How can a small protein grip a helical surface where phenylalanines, leucines and methionines lie among polar and charged groups? It has to match both shape and chemistry, because any group it covers loses contact with water. That is the problem a nanobody faces on the DUF6673 family protein from Filifactor alocis. Every structure and binding outcome here is computed, not measured.

Target sequence: MAQFKRRNNVLDLDFDGVLFTVDPTKKEFLNAVNNFRKKAVEMQDLSDSEDFAKSFESALKGLVGCIDEMLGENAAKKIFGDSEINLFDCLDVIEYVMNSLQEFNAEKSKKYNIARVAR

Starting nanobody: EVQLQASGGGFVQPGGSLRLSCAASGSTISGYMIGWFRQAPGKEREFVSAILEGIITLSYYADSVKGRFTISRDNSKNTVYLQMNSLRAEDTATYYCAPVYDPETAAQYPYWGQGTQVTVSS

Predicted complex (target, then binder):
């Protein structure tokens, strides 16, 4: 008897052996991505108006929060472990997530184009 | 590792303008925070401005230059610029550009290269 199997809609992420699996179609993940975009605008405006060290620290805490919203509670701590968390590493993590999401969406779009007459 | 070269300094009268360039080679400036620092004779090095471009863009300014200086970048030329307007005598210094790895140590980390001299005098 044939069994119905659902399509595996997951984003598999690997941070030097620290693994995450997220469903990029879930509302919680999409909200986290949208919140990052909003915070990125706020961080840019704030960085022009504050003391350099304080603005840098505020941006770092904000980006750690974005990572945890995207990948789950304490995700940044899991990725970085006992290492000191810095702004550049946080940006690299988020960029990896966003590039992986873009690749996922591109592959899904290609499948839709095959099901429709190509343009 | 990115290599940076500052240029564009010169002699200018108070109220004048100059544009400094920080040209990068060996690597793209994408993913680096690039900072401008200055040191006048007999004074400590001080932070002037920094820009980071990656998935987001962040710009920072020292209080002494806010509203007068503008940091920017041109990806096609792999260069960071510092537009300095309304120059004052106290802006006289050697200006350096360097990658910023840690804001707590930013003023402590050495400049790479000789920098570019800005002299503001009537």

Residues are numbered sequentially along each chain, not by an antibody scheme. At the start, binder M33 in CDR1, F47 and Y60 in the framework, A50 in CDR2, and V100 and P103 in CDR3 gather around target F52. Further along CDR2, binder L52, I55, I56 and L58 cover a surface that includes target F36, M43, F88, L91 and M98. All replacements are in the binder, and each trial is built on and compared with the best design so far, called the reference.

## Trial 1

What happens with A50->P in CDR2 and V100->I in CDR3?

Result: The pair is expected to reduce affinity greatly and is dropped. Both original residues rest against target F52, and the variant cannot be placed reliably on the target. Proline may distort the backbone, or isoleucine may crowd the aromatic ring.

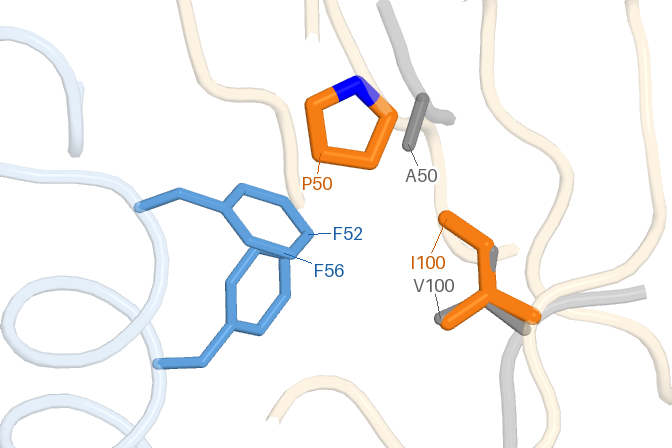
A50->P and V100->I near target F52 and F56, with old side chains in gray, new ones in orange and target residues in blue. Only one of the repeated predictions is pictured each time, with dashes for its possible hydrogen bonds; the text follows the consensus of the predictions, so the two can differ.

## Trial 2

How does a long, positive side chain fare in CDR2, through S59->R?

Result: This is expected to enhance affinity, and the variant becomes the reference. The serine's backbone hydrogen bond with target S47 gives way to light contact with target Q44 and S47. These contacts do not explain the gain.

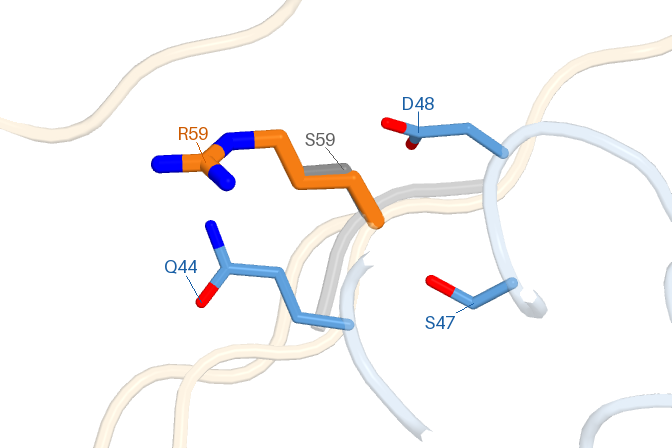
S59->R beside target Q44, S47 and D48.

## Trial 3

What does removing an aromatic ring from CDR3 with Y101->L do?

Result: Predicted affinity is about the same, so the reference keeps tyrosine. Either side chain only grazes target F88, which suggests that the ring contributes little.

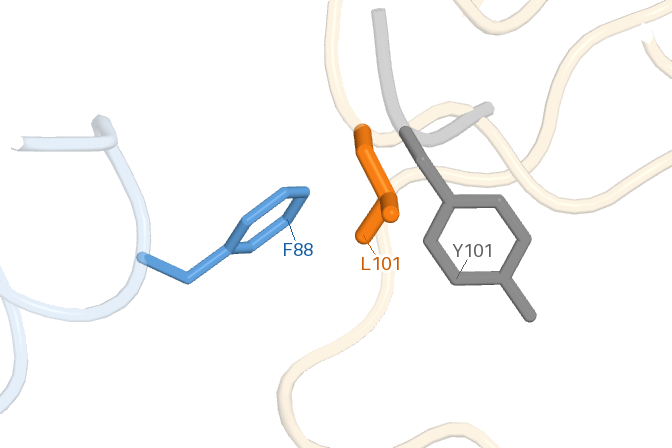
Y101->L next to target F88.

## Trial 4

What if L58->I moves a branch point in CDR2 while V100->A shortens a CDR3 side chain?

Result: Together they are expected to reduce affinity sharply, and neither is kept. In the reference, binder L58 lies against target M43 and L87, and binder V100 against target F52. The variant has no dependable binding arrangement. Both replacements are nonpolar, so shape or size probably matters at one position or both.

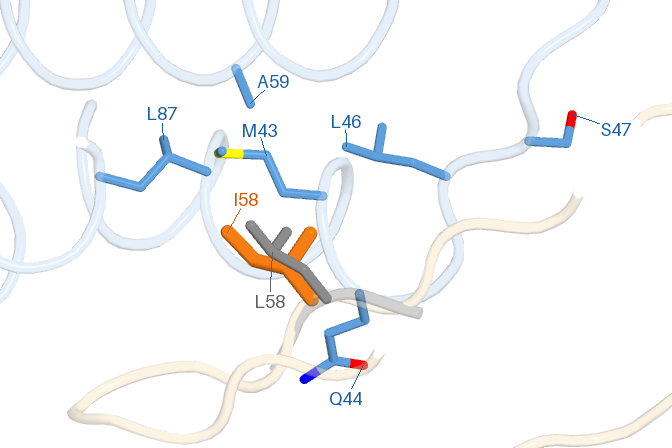
L58->I among target residues including M43, L46 and L87.

## Trial 5

How does the interface respond to I55->F and L58->F in CDR2, combined with V100->E?

Result: A large loss of affinity is expected, and the reference stands. Binder I55 normally nestles among target F36, I94, E95 and M98, while binder L58 and V100 also meet nonpolar surfaces. No convincing complex is modelled afterward. The rings may be too bulky, or a charge beside target F52 too costly.

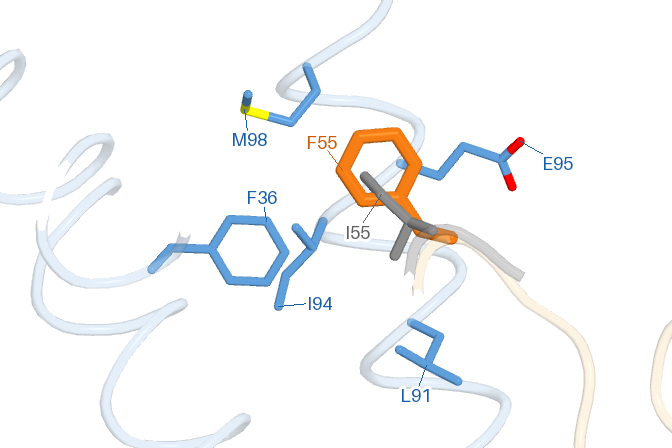
I55->F with target F36, L91, I94, E95 and M98.

## Trial 6

What follows from L52->E, I55->M and L58->F, all within CDR2?

Result: The set is expected to reduce affinity greatly and is discarded. Binder L52 sits against target L87, F88 and L91 in the reference, whereas the variant's placement is uncertain. Those neighbours offer a carboxylate no partner, a plausible cause, though the reshaped side chains at 55 and 58 may also contribute.

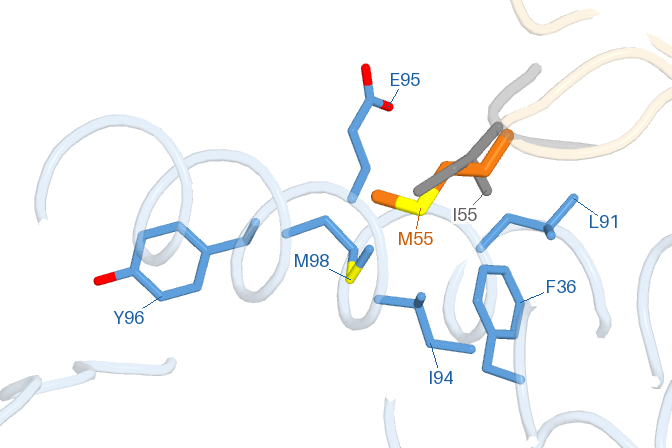
I55->M, overlaid on the earlier design's pose, near target F36, I94, E95 and M98.

## Trial 7

What about one replacement in each CDR: G31->V, I55->N and Y101->E?

Result: Predicted affinity falls steeply, so none is retained. No reliable complex emerges. Binder G31 and Y101 only skim target F88 in the reference, while binder I55 fills a largely nonpolar site. That makes asparagine a natural suspect, but its effect is not isolated.

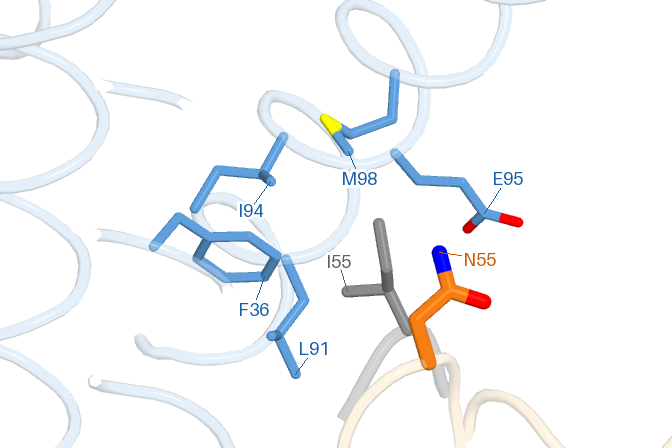
I55->N, superimposed on the earlier design's pose, with target F36, I94, E95 and M98.

## Trial 8

What happens when G54->R in CDR2 accompanies Y101->L?

Result: The pair is expected to enhance affinity, and both enter the reference. Glycine has no lasting target contact, but arginine lies along target L91 and forms salt bridges with target D92 and E95. Binder I55 gains a backbone hydrogen bond to target E95, and binder I56 reaches target L63. In exchange, binder L52, I55 and L58 lose their packing with target L91, I94 and L87, respectively.

Binder L101 still only brushes target F88, and that replacement is neutral alone in trial 3, so arginine probably supplies the gain. Its hydrocarbon stem suits the leucine, and its positive tip suits the acids.

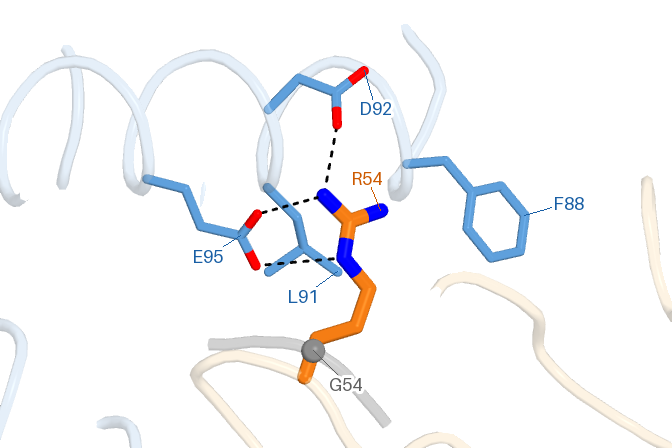
G54->R with target F88, L91, D92 and E95.

## Trial 9

How do I56->L in CDR2 and L101->V and P103->G in CDR3 act together?

Result: They are expected to leave affinity roughly unchanged and are not adopted. Binder L56 keeps target F36, A40 and L91 but loses L63, and position 101 remains marginal. Where proline rests on target F52 and F56, glycine only grazes target A53 and F56. The lost contacts appear tolerable in this combination.

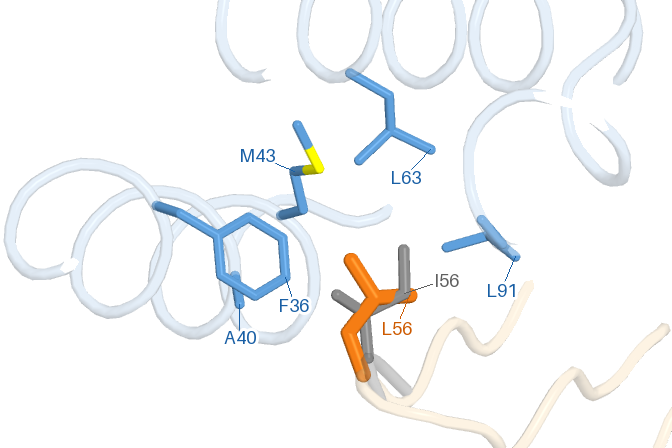
I56->L amid target F36, A40, M43, L63 and L91.

## Trial 10

What does a polar amide do at the same CDR2 position, with I56->N alone?

Result: It is expected to reduce affinity severely, so isoleucine stays. The isoleucine fits against target F36, A40, L63 and L91, while the variant finds no trustworthy fit. An amide here would probably shed water without receiving hydrogen bonds in return.

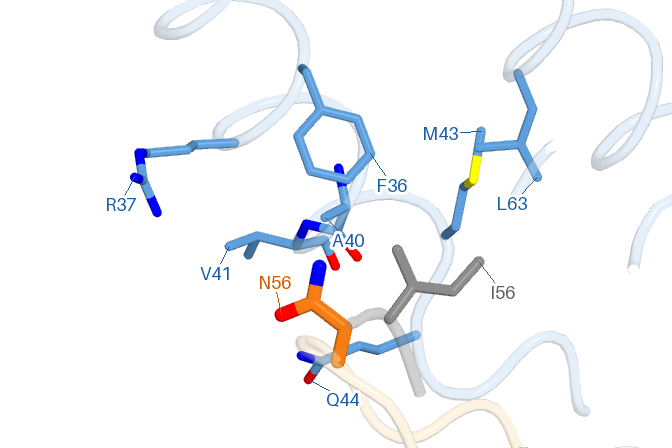
I56->N, laid over the earlier design's pose, near target F36, A40, M43 and L63.

## Trial 11

What comes of I56->P and R59->Q in CDR2, plus E104->L in CDR3?

Result: Much weaker binding is predicted, and the reference is retained. Binder R59 lightly meets target L46 and S47, and binder E104 just reaches target A53. The variant's contacts cannot be assigned with confidence. Losing the well-packed I56 to a backbone-restricting proline seems the likeliest cause.

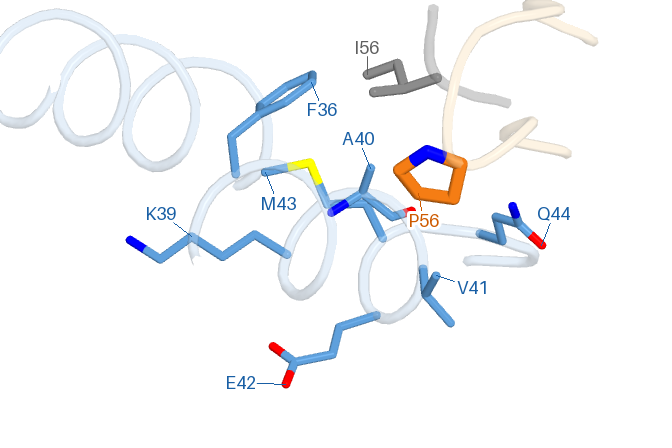
I56->P, placed on the earlier design's pose, beside target F36, A40 and M43.

## Trial 12

How does the design fare with I55->N, R59->N and E104->M?

Result: These are expected to reduce affinity greatly and are set aside. The model settles on no clear complex. Positions 59 and 104 are peripheral in the reference, but binder I55 presses against target F36, E95 and M98. As in trial 7, suspicion falls on a polar residue at 55, without proof.

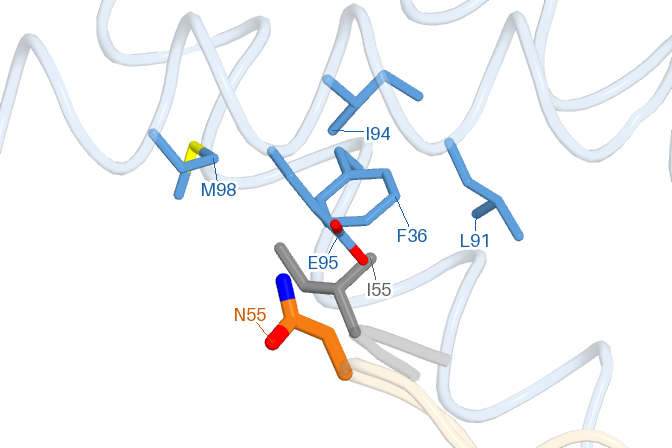
I55->N, mapped onto the earlier design's pose, with target F36, E95 and M98.

## Trial 13

What does I55->K do by itself, placing a positive charge near target E95?

Result: Lysine is expected to reduce affinity sharply and is not kept. Isoleucine provides nonpolar packing and a backbone hydrogen bond to target E95, and the variant has no credible docking arrangement. The nearby acid apparently cannot compensate for putting a charge against target F36 and M98.

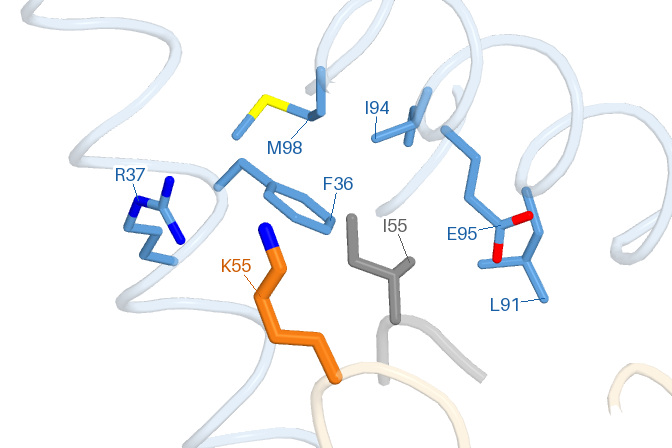
I55->K, overlaid on the earlier design's pose, near target F36, R37, E95 and M98.

## Trial 14

What if M33->L, R54->S and P103->V alter all the CDRs at once?

Result: The expected drop in affinity is large, and the reference holds. Positions 33 and 103 both lose target F52, although leucine keeps target F56 and F88, and valine meets target A53 and F56. Serine loses the salt bridges and only skims target L91 and E95.

Binder I55 also loses its hydrogen bond and its contact with target M98, and binder I56 leaves target L63. New packing by binder L52 on target L91 and binder I55 on target I94 apparently cannot offset these widespread losses.

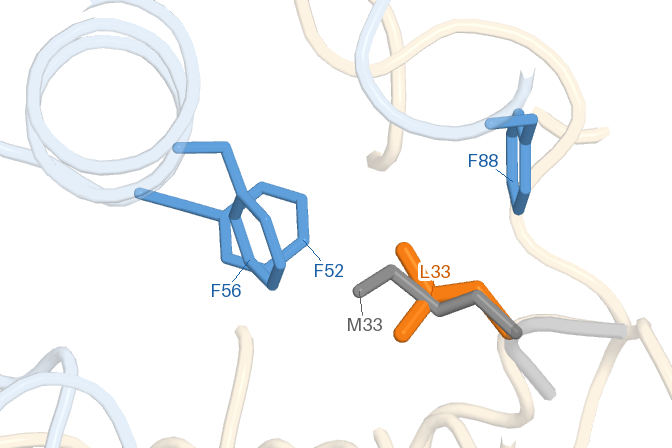
M33->L with target F52, F56 and F88.

## Trial 15

What is the effect of P103->I alone in CDR3?

Result: It is expected to reduce affinity, so proline remains. Isoleucine keeps target F52 and F56 and adds A53, so the contacts do not account for the decline. Its branched shape may suit the loop less well. Lost rigidity alone is a doubtful explanation, since glycine is tolerated in trial 9.

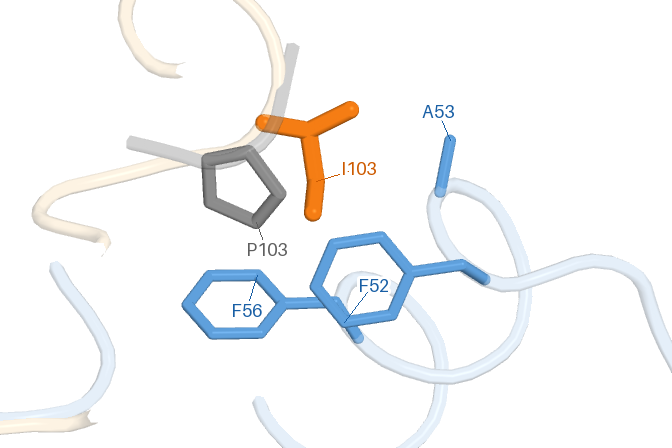
P103->I beside target F52, A53 and F56.

## Trial 16

What happens with R59->Y in CDR2 and L101->A and E104->K in CDR3?

Result: The combination is expected to enhance affinity and becomes the reference. Tyrosine settles against target Q44, replacing arginine's glancing contacts with target L46 and S47. Alanine only brushes target F56 and F88, and lysine, like glutamate, just reaches target A53. Binder D102 now lies near target E84, a potentially repulsive pairing. Tyrosine's broad ring may help, but no replacement can be credited separately.

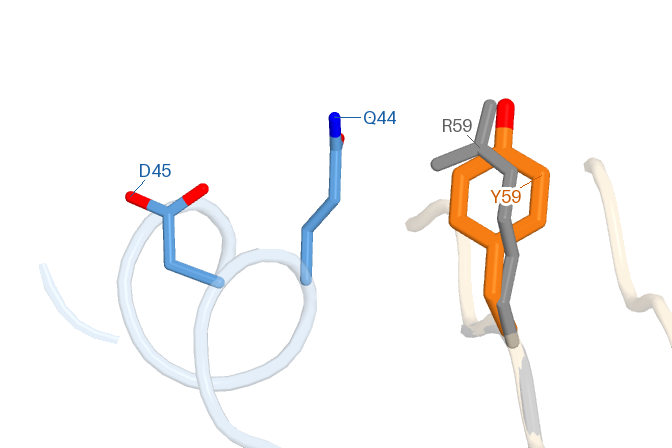
R59->Y next to target Q44 and D45.

## Trial 17

How do the longer, polar side chains of I56->Q and V100->K fare?

Result: They are expected to reduce affinity greatly, and both are dropped. Binder I56 occupies the patch formed by target F36, A40, L63 and L91, and binder V100 adjoins target F52. The variant cannot be positioned reliably, plausibly because burying an amide or a charge at these sites is costly.

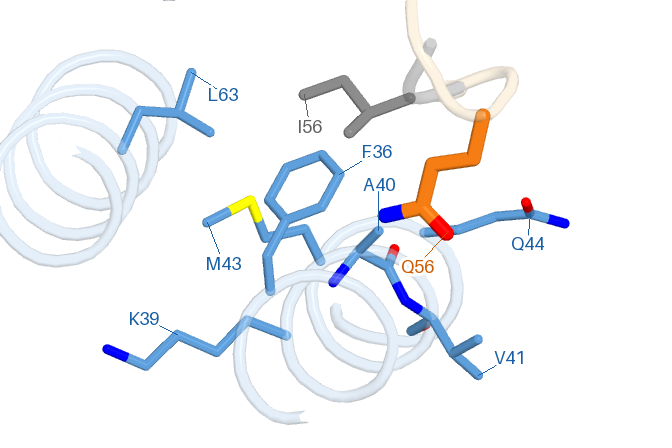
I56->Q, superimposed on the earlier design's pose, near target F36, A40, M43 and L63.

## Trial 18

What follows from R54->G in CDR2 together with K104->S in CDR3?

Result: Predicted affinity is far lower, so the reference is unchanged. Neither new residue keeps a stable target contact. Arginine's salt bridges and packing disappear, along with the backbone hydrogen bond from binder I55 to target E95. Binder L52 regains target L91, and binder L58 meets target L46 and L87. Since lysine only grazes target A53, losing arginine is the likelier cause, consistent with trial 8.

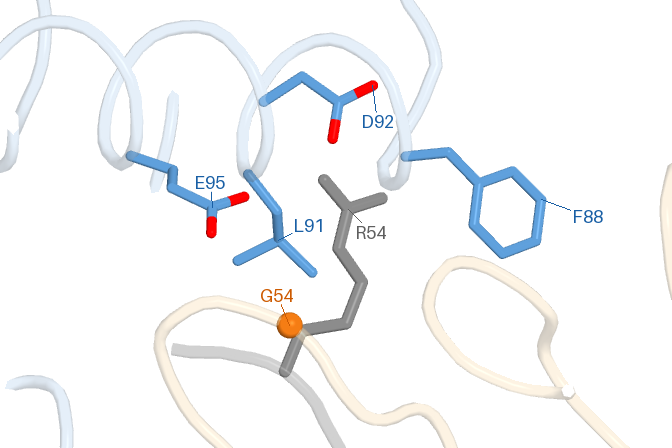
R54->G with target F88, L91, D92 and E95.

## What this target wants

The best design comes from trial 16 and is expected to bind far more strongly than the start, with a confidently predicted interface. Relative to the start, it carries G54->R, S59->Y, Y101->A and E104->K.

Final nanobody: EVQLQASGGGFVQPGGSLRLSCAASGSTISGYMIGWFRQAPGKEREFVSAILERIITLYYYADSVKGRFTISRDNSKNTVYLQMNSLRAEDTATYYCAPVADPKTAAQYPYWGQGTQVTVSS

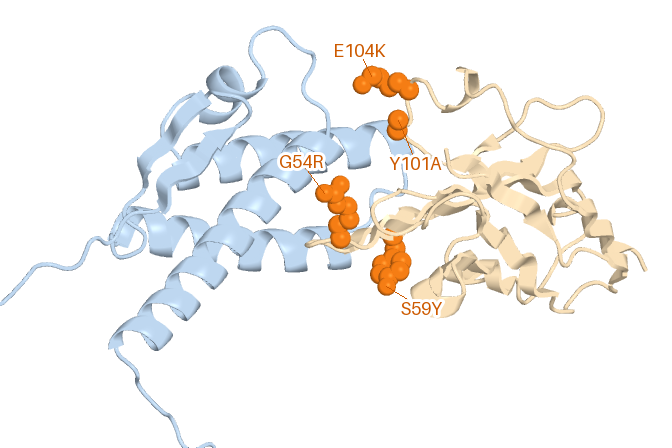
The whole final complex, with the target in pale blue, the binder in pale orange and side chains that differ from the start as orange spheres.

The predictions favor a CDR2 that puts a positive charge beside nonpolar anchors. Binder R54 spans target L91 to reach target D92 and E95. Binder I55 covers target F36 and M98, while binder I56 fits target F36, A40, L63 and L91, with leucine tolerated there in one combination. Binder L58 adds contact with target M43.

They also favor preserving binder M33, F47, A50, Y60, V100 and P103 around target F52. Every variant altering binder L58 or V100 is predicted to bind much more weakly, though neither position is tested alone. There is more freedom at binder positions 59, 101 and 104, where tyrosine, alanine and lysine are favored as a set.

The predictions argue against polar or charged side chains at binder 55 and 56, against losing the arginine at 54, and against isoleucine at 103. Charge appears most useful where it can reach a partner while leaving the nonpolar packing of those anchors in place.